Interviewer: The target is a bacterial toxin: MPVTYHLTPDAQSDLIGIHRFTLAQWGTTQSKTYLSGLRQTILLLAETPSLGKNRPEVRMNVFSFPYSSHVIYYIQHEHQFVVFGILHKSMVPLAHLAEREII

The starting antibody Fv, numbered sequentially along each chain, is: VH: QVQLQQSGPRLVRPSQTLSLTCAISGDSVSNDDYGWSWIRQSPSRGLEWLGRTYWDDGWTNDYAVSVKSRITVNPDTSRNQFTLQLNSVTPEDTALYYCARSEDLAFGIPGSFEYWGQGTLVTVSS VL: QSALTQPASVSGSPGQSITISCTGTSSDVMGKKIVSWYQQHPDKAPKVLLYEVSKRASGVSSRFSGSKSGNTASLTISGLQAEDQADYHCSSLANWEYHVFGGGTKLTVL

Folding the sequences together gives this model.
Amino acid sequence: MPVTYHLTPDAQSDLIGIHRFTLAQWGTTQSKTYLSGLRQTILLLAETPSLGKNRPEVRMNVFSFPYSSHVIYYIQHEHQFVVFGILHKSMVPLAHLAEREII
Amino acid sequence: QVQLQQSGPRLVRPSQTLSLTCAISGDSVSNDDYGWSWIRQSPSRGLEWLGRTYWDDGWTNDYAVSVKSRITVNPDTSRNQFTLQLNSVTPEDTALYYCARSEDLAFGIPGSFEYWGQGTLVTVSS
Amino acid sequence: QSALTQPASVSGSPGQSITISCTGTSSDVMGKKIVSWYQQHPDKAPKVLLYEVSKRASGVSSRFSGSKSGNTASLTISGLQAEDQADYHCSSLANWEYHVFGGGTKLTVL
Repeated sequence: MPVTYHLTPDAQSDLIGIHRFTLAQWGTTQSKTYLSGLRQTILLLAETPSLGKNRPEVRMNVFSFPYSSHVIYYIQHEHQFVVFGILHKSMVPLAHLAEREII
Repeated sequence: QVQLQQSGPRLVRPSQTLSLTCAISGDSVSNDDYGWSWIRQSPSRGLEWLGRTYWDDGWTNDYAVSVKSRITVNPDTSRNQFTLQLNSVTPEDTALYYCARSEDLAFGIPGSFEYWGQGTLVTVSS
Repeated sequence: QSALTQPASVSGSPGQSITISCTGTSSDVMGKKIVSWYQQHPDKAPKVLLYEVSKRASGVSSRFSGSKSGNTASLTISGLQAEDQADYHCSSLANWEYHVFGGGTKLTVL
């Protein structure tokens, strides 16, 4: 059974930023390795969403899970696994997530 | 330097299949940094993206809803090219067809079209 | 069918600045952070000018700049020159992954 996930526009923007940053800092090979691991982590969470930490201070039914220097923010919505943020671990989540759409 | 060279027939009869080829030099169709698209242009519809093929742990295709039932885009790694097949054409498929390359920004999210073929005007008429 | 609206034409005199808009609805502007602009001269393929809203493609003059406010992206051409006379197309992503183009804007330099 294929596991599916959905990235909101804001999560897509976060992901593109991570690609640009890792490419500039580490070059193509390491950037691809980082992104591959991030994708595999998202797939693992889509299969087993309970692995994340509940983050009710962000929003009801929101969870987070760390991946290297980043934190994945996700929710299940209408039987979809939705990633709405992928933030550097140093960022304050409410400052960046409060106005994001979680469709 | 990347160049995209198109080939294929310029006149196709209604109900037949439109087939075009885009040959790539200066890059590889299997380069997983990029996606390979077909785009057409007509006075009535302007620029219209039709579909793409790209490598994302296997060959993947994305097709515009308007043509999804009739379109196939295939990579050909041995000839370093990709093809368009559009089945069951009508005069409304008359357009200037372009192939183009886009960056894969991450996880198959496409970027802008950096390189374009020269264009092939395809007329569909009896 | 395009979900992006551009004016059909704009005009300006050499040396002026002009702005071309590209507006989508909130439900249709999935790639408002993935917005590109293309210049197309007669009988030529489009050429990317800007990507990711405001980043200039290689070799593109700094006279071309881009911005976004809400669901409207804008291309601004400063110091208008005769060779800027062309069609201009915006594009973005719809439904998370599908490219859409605006209807195009014909710029006339008077």

Designer: Every structure and binding outcome we discuss is a computer prediction, not a measurement.

Interviewer: The first variant is heavy A106Y. What does it do?

Designer: This CDR-H3 alanine rests against target L15. The swap is a predicted loss, and the tyrosine cannot be placed with confidence. Its ring may be too large for the space, so alanine stays.

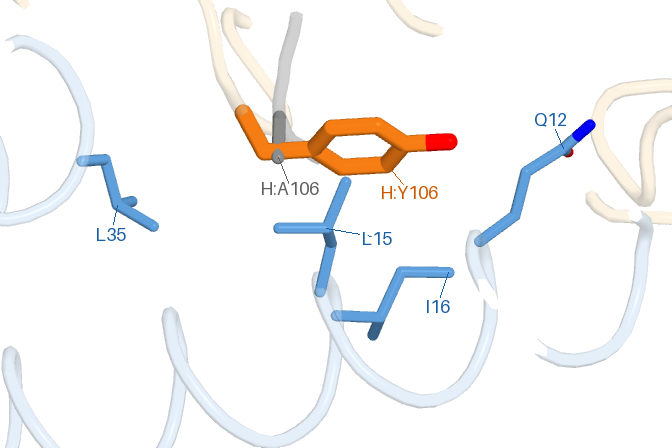
Heavy A106Y is shown with target Q12, L15, I16 and L35, with the old side chain gray, the new one orange and target residues blue. Only one of the repeated predictions is pictured each time, with dashes for its possible hydrogen bonds; only those that persist from model to model count as bonds in the text.

Interviewer: What about heavy I109L together with light W96N?

Designer: Heavy I109 in CDR-H3 touches target Q12. Light W96 in CDR-L3 lies along target H6, L7, T8, P9 and Q12, with a hydrogen bond to H6. The pair gives a predicted gain and becomes the best design so far. Leucine keeps target Q12 and adds I16, while asparagine retains only Q12. The added nonpolar contact may help, but this variant cannot separate the swaps.

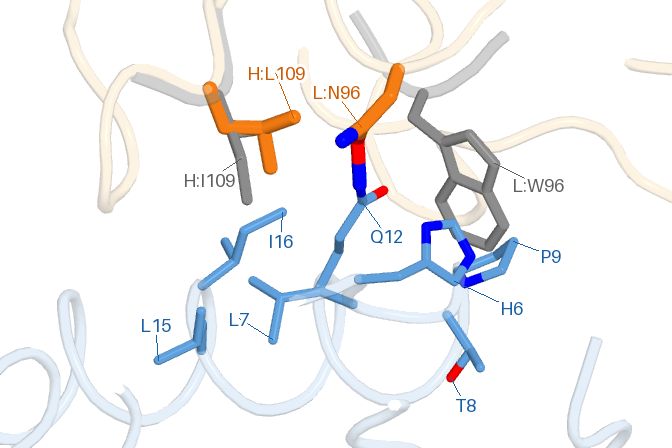
Light W96N and heavy I109L appear with target H6 through P9, Q12, L15 and I16.

Interviewer: On that background, how do heavy D56E and heavy A106V fare?

Designer: Heavy D56 in CDR-H2 forms a salt bridge with target R39, and the alanine touches target L15. The predicted effect is negative, so neither is kept. Glutamate preserves the bridge, and valine meets both target L15 and L35, so the contacts do not explain the loss. The longer acid or the branched valine may fit less comfortably.

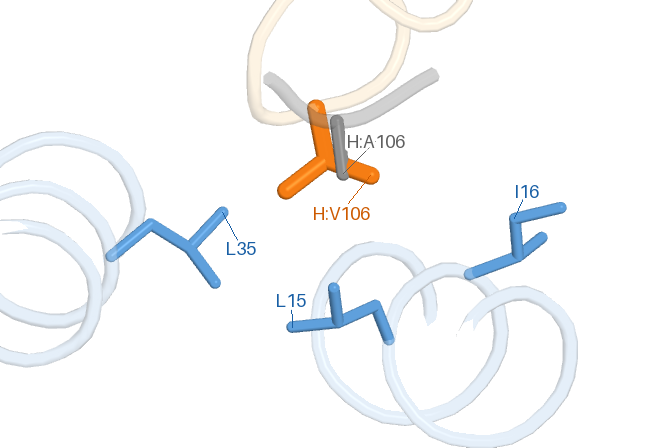
Heavy A106V is shown beside target L15, I16 and L35.

Interviewer: What happens with light K32L?

Designer: This CDR-L1 lysine makes a salt bridge with target D10. The swap is predicted to be harmless, though it brings no gain, and lysine stays. Leucine has no lasting contact with the target, which suggests that this particular bridge contributes little.

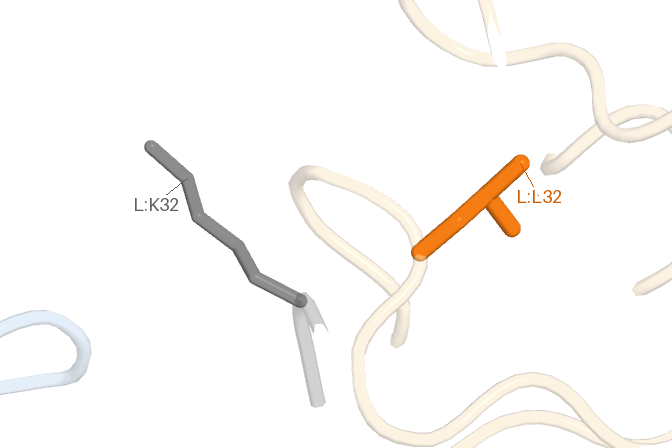
Light K32L is shown with the old binder laid onto the new pose.

Interviewer: And its neighbor, light G31L?

Designer: The glycine makes no consistent contact with the target. The predicted effect is neutral, and the best design so far is unchanged. Leucine finds no partner on the target either, so its extra nonpolar surface probably goes unused.

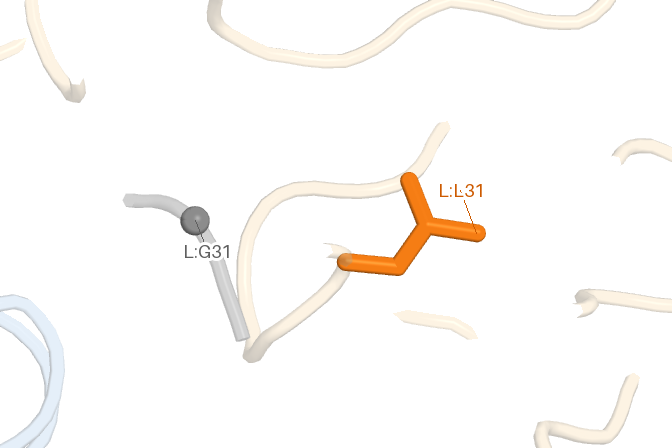
Light G31L is shown with the earlier binder superimposed on the variant's pose.

Interviewer: Back in CDR-H3, what does heavy D104T do?

Designer: The aspartate only grazes target H19. Here there is a large predicted gain, and threonine joins the best design so far. It too only brushes that histidine, but its neighbors change. Heavy L105 and A106 now pack against target H19, and the alanine's backbone hydrogen-bonds to it, while heavy F107 loses contact with target L35. Replacing a charge with a neutral, branched side chain may let the loop settle better against the target helix.

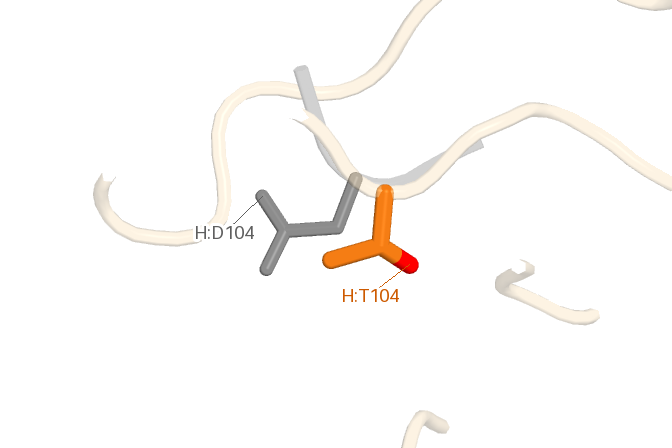
Heavy D104T is shown with no target residue near enough to draw.

Interviewer: How about heavy L105F with heavy A106L?

Designer: Heavy L105 sits against target I16 and H19. Heavy A106 now touches target L15, H19 and L35, and has that backbone hydrogen bond. The pair is predicted to be very harmful and is dropped. Phenylalanine keeps the old contacts and adds target R20, but the new leucine meets target K32 and L35, giving up L15, H19 and the hydrogen bond. Light I34 also loses target I16. The combined bulk probably pushes the loop out of position.

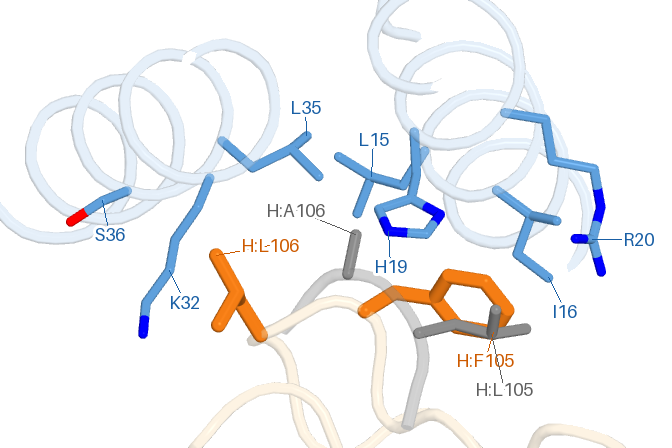
Heavy L105F and A106L appear among target L15, I16, H19, R20, K32 and L35.

Interviewer: What comes of heavy F107E plus heavy L109Q?

Designer: The phenylalanine nestles among target Y5, L7, L15, L38, R39 and I42, and the leucine touches target Q12 and I16. The result is a large predicted loss, so both original residues stay. No reliable bound arrangement emerges. Putting charged and polar groups against largely nonpolar surfaces is a plausible cause, though each swap's share is unknown.

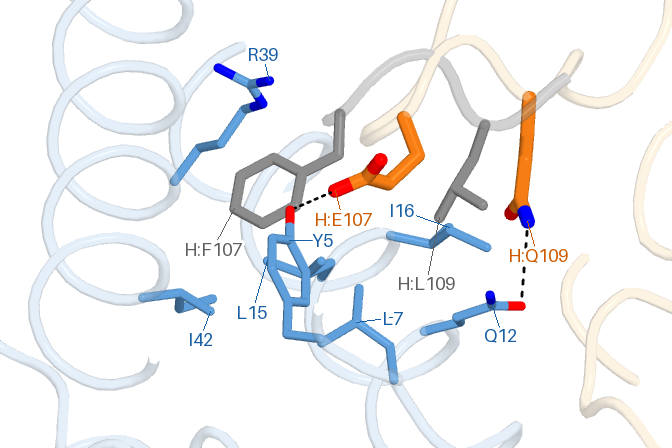
Heavy F107E and L109Q are shown with target Y5, L7, Q12, L15, I16, R39 and I42.

Interviewer: And heavy D56N combined with heavy L105Y?

Designer: The aspartate pairs with target R39, while the leucine lies against target I16 and H19. The predicted effect is strongly negative, and neither swap carries forward. Asparagine has no stable hold on the target. Tyrosine keeps the leucine's partners and also touches and hydrogen-bonds to target R20. The missing salt bridge, the larger ring or both could be responsible.

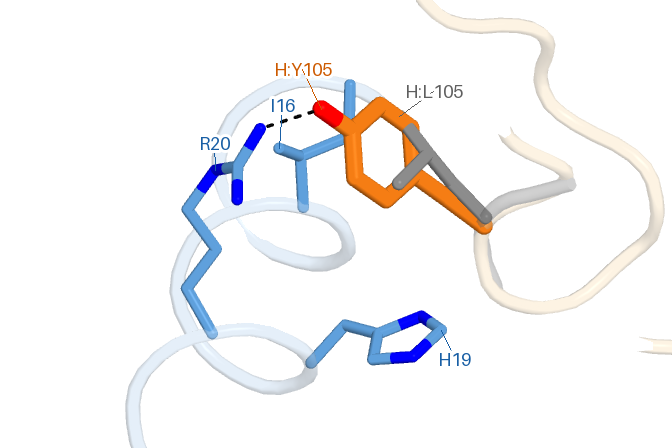
Heavy L105Y is shown beside target I16, H19 and R20.

Interviewer: What does heavy F107L do by itself?

Designer: The ring occupies that mostly nonpolar patch of target Y5, L7, L15, L38, R39 and I42. This swap is predicted to be harmful and is not kept. Leucine still reaches target Y5, L15 and R39, but not L7, L38 or I42. New contacts elsewhere, heavy L109 with target L15 and light E52 with target I16, do not make up for it. Leucine seems to have suitable chemistry but too little reach.

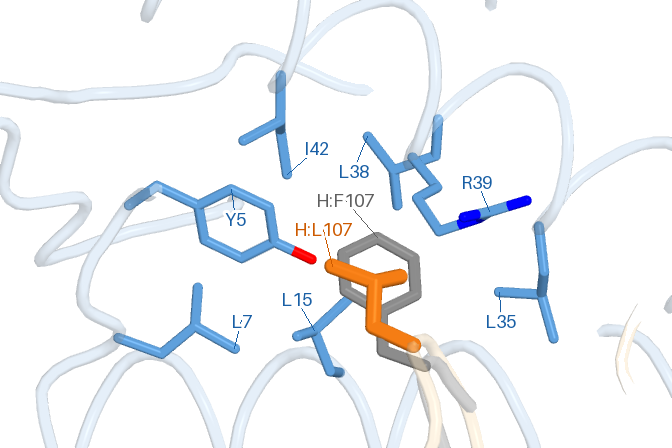
Heavy F107L appears among target Y5, L7, L15, L35, L38, R39 and I42.

Interviewer: How does the variant with heavy D33L and heavy A106S compare?

Designer: Heavy D33 in CDR-H1 forms a salt bridge with target K32, and the alanine sits among target L15, H19 and L35. A large predicted loss rules the pair out. Leucine trades the bridge for contact with target T28. Serine keeps target L35 and the backbone bond to H19, and hydrogen-bonds to the backbone of L15, but no longer packs against L15 or H19. The cost could come from the lost charge pair or from a hydroxyl in nonpolar surroundings.

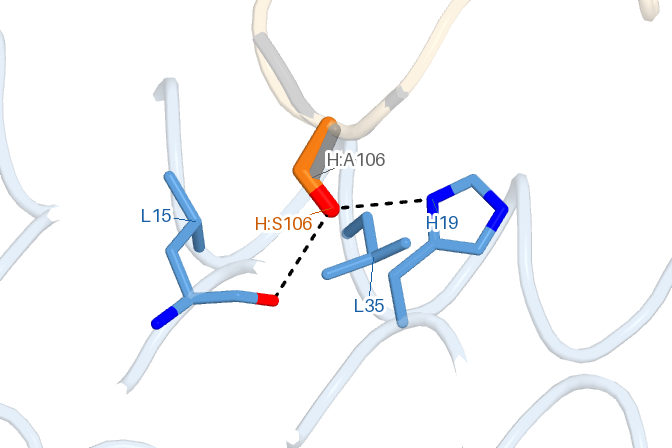
Heavy A106S is shown with target L15, H19 and L35.

Interviewer: What about heavy L105W alone?

Designer: The leucine's partners are target I16 and H19. Tryptophan is predicted to be very harmful, so leucine remains. The new ring touches both and extends to target R20, while heavy E103 loses its salt bridge with that arginine. Every aromatic tried here reaches target R20 and belongs to a variant with a large predicted loss. That suggests crowding near the arginine, although only tryptophan is tested alone.

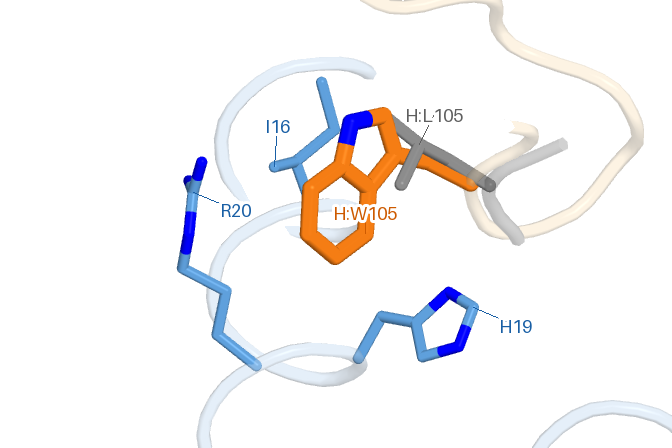
Heavy L105W appears next to target I16, H19 and R20.

Interviewer: What follows from heavy D32N with light E52Q?

Designer: Both acids form salt bridges, heavy D32 with target K32 and light E52, in CDR-L2, with target R20. The predicted effect is strongly negative, and the acids stay. Asparagine still hydrogen-bonds to target K32, while glutamine only skims target I16 and R20. Light K55 no longer sits near the like charge of target R20, and light N96 gains a hydrogen bond to target Q12, but these do not compensate. Since the amides resemble the acids in size, charge probably matters at one or both sites.

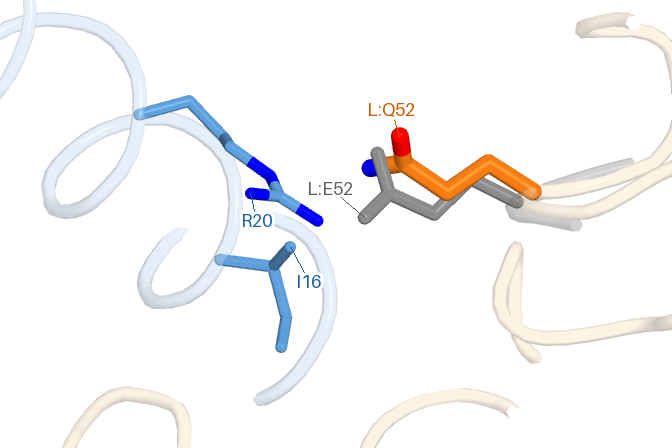
Light E52Q is shown beside target I16 and R20.

Interviewer: And heavy F107N?

Designer: The phenylalanine spans target Y5 and L7 in a loop and L15, L38, R39 and I42 in helices. The swap brings a large predicted loss and is discarded. The binding arrangement becomes too uncertain to read contacts from. A small polar amide is probably a poor substitute for a broad nonpolar ring.

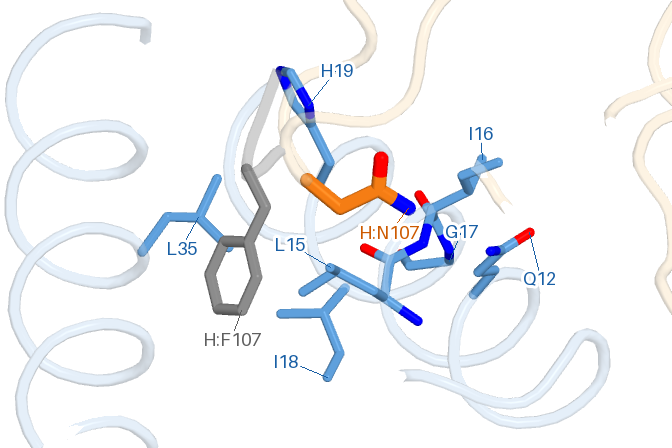
Heavy F107N, with the variant laid onto the earlier design's pose, is shown with target Q12, L15 through H19, and L35.

Interviewer: What does light H99Q do?

Designer: This CDR-L3 histidine has no persistent contact with the target. The swap is predicted to be helpful and enters the best design so far. Glutamine does not engage the target either, but nearby light N96 now hydrogen-bonds to the backbone of target L7, touches target P9, and uses its own backbone to bond with target Q12. The benefit appears indirect, perhaps through the shape of the loop.

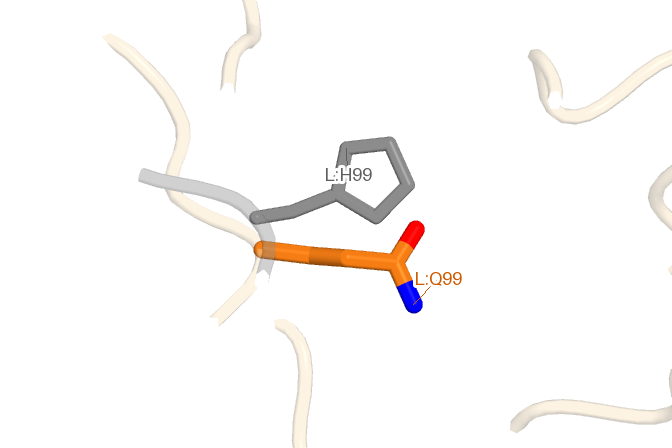
Light H99Q is shown with no target residue close enough to include.

Interviewer: How does heavy F107V fare on that background?

Designer: The ring still contacts target Y5, L7, L15, L38, R39 and I42. Valine's predicted effect is strongly negative, so phenylalanine stays. The variant has no dependable placement on the target. Valine is nonpolar like leucine but shorter, and its larger predicted loss fits the idea that this patch needs filling.

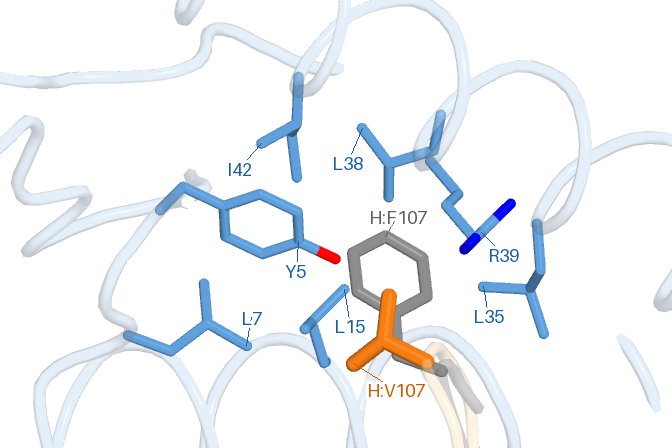
Heavy F107V appears with target Y5, L7, L15, L35, L38, R39 and I42.

Interviewer: What about heavy L109I, which restores the starting residue?

Designer: The leucine lies against target Q12 and I16. Going back is a predicted loss, so leucine is kept. Isoleucine touches the same residues, and the contacts alone do not explain the difference, though branching nearer the backbone may fit less well. This supports a role for leucine in its earlier pairing with light W96N, whose own effect remains unknown.

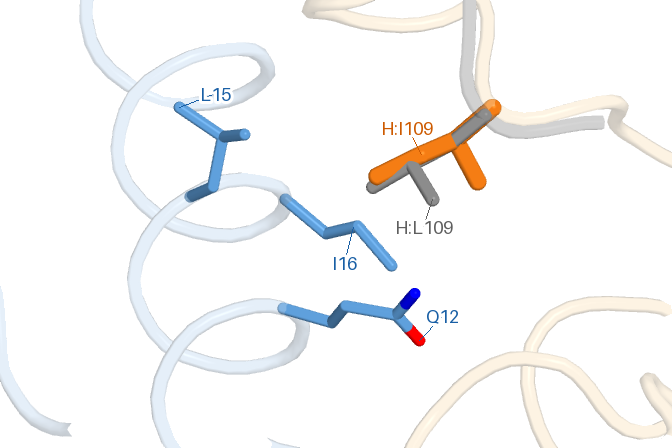
Heavy L109I is shown beside target Q12, L15 and I16.

Interviewer: Which design comes out best overall?

Designer: The one carrying heavy D104T and I109L with light W96N and H99Q, a large predicted gain over the start. Its sequence is: VH: QVQLQQSGPRLVRPSQTLSLTCAISGDSVSNDDYGWSWIRQSPSRGLEWLGRTYWDDGWTNDYAVSVKSRITVNPDTSRNQFTLQLNSVTPEDTALYYCARSETLAFGLPGSFEYWGQGTLVTVSS VL: QSALTQPASVSGSPGQSITISCTGTSSDVMGKKIVSWYQQHPDKAPKVLLYEVSKRASGVSSRFSGSKSGNTASLTISGLQAEDQADYHCSSLANNEYQVFGGGTKLTVL

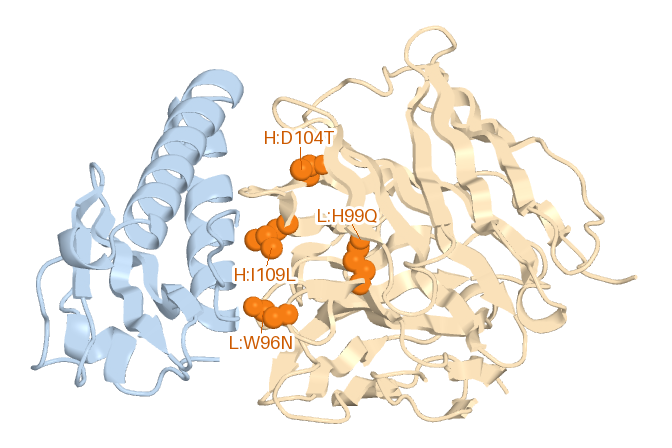
The whole final complex is shown with the target pale blue, the binder pale orange and the side chains that differ from the start as orange spheres.

Interviewer: What does this target want from a binder?

Designer: The predictions favor a closely fitted, nonpolar CDR-H3. That means phenylalanine at heavy 107 for the patch around target L15, L38 and I42, a small alanine at heavy 106 with its backbone bonded to target H19, and leucines at heavy 105 and 109 against target I16.

Around that core, they favor acids facing the target's positive charges: heavy D32 and D33 at target K32, heavy D56 at target R39, and heavy E103 and light E52 at target R20. No variant isolates the worth of any one of those bridges. Threonine at heavy 104 and glutamine at light 99 are also favored, apparently because they help their neighbors engage the target.

The predictions argue against smaller or polar residues at heavy 107, aromatic bulk at heavy 105, larger side chains at heavy 106, and neutralizing the bridging acids. Leucine at light 31 or 32 offers no predicted gain.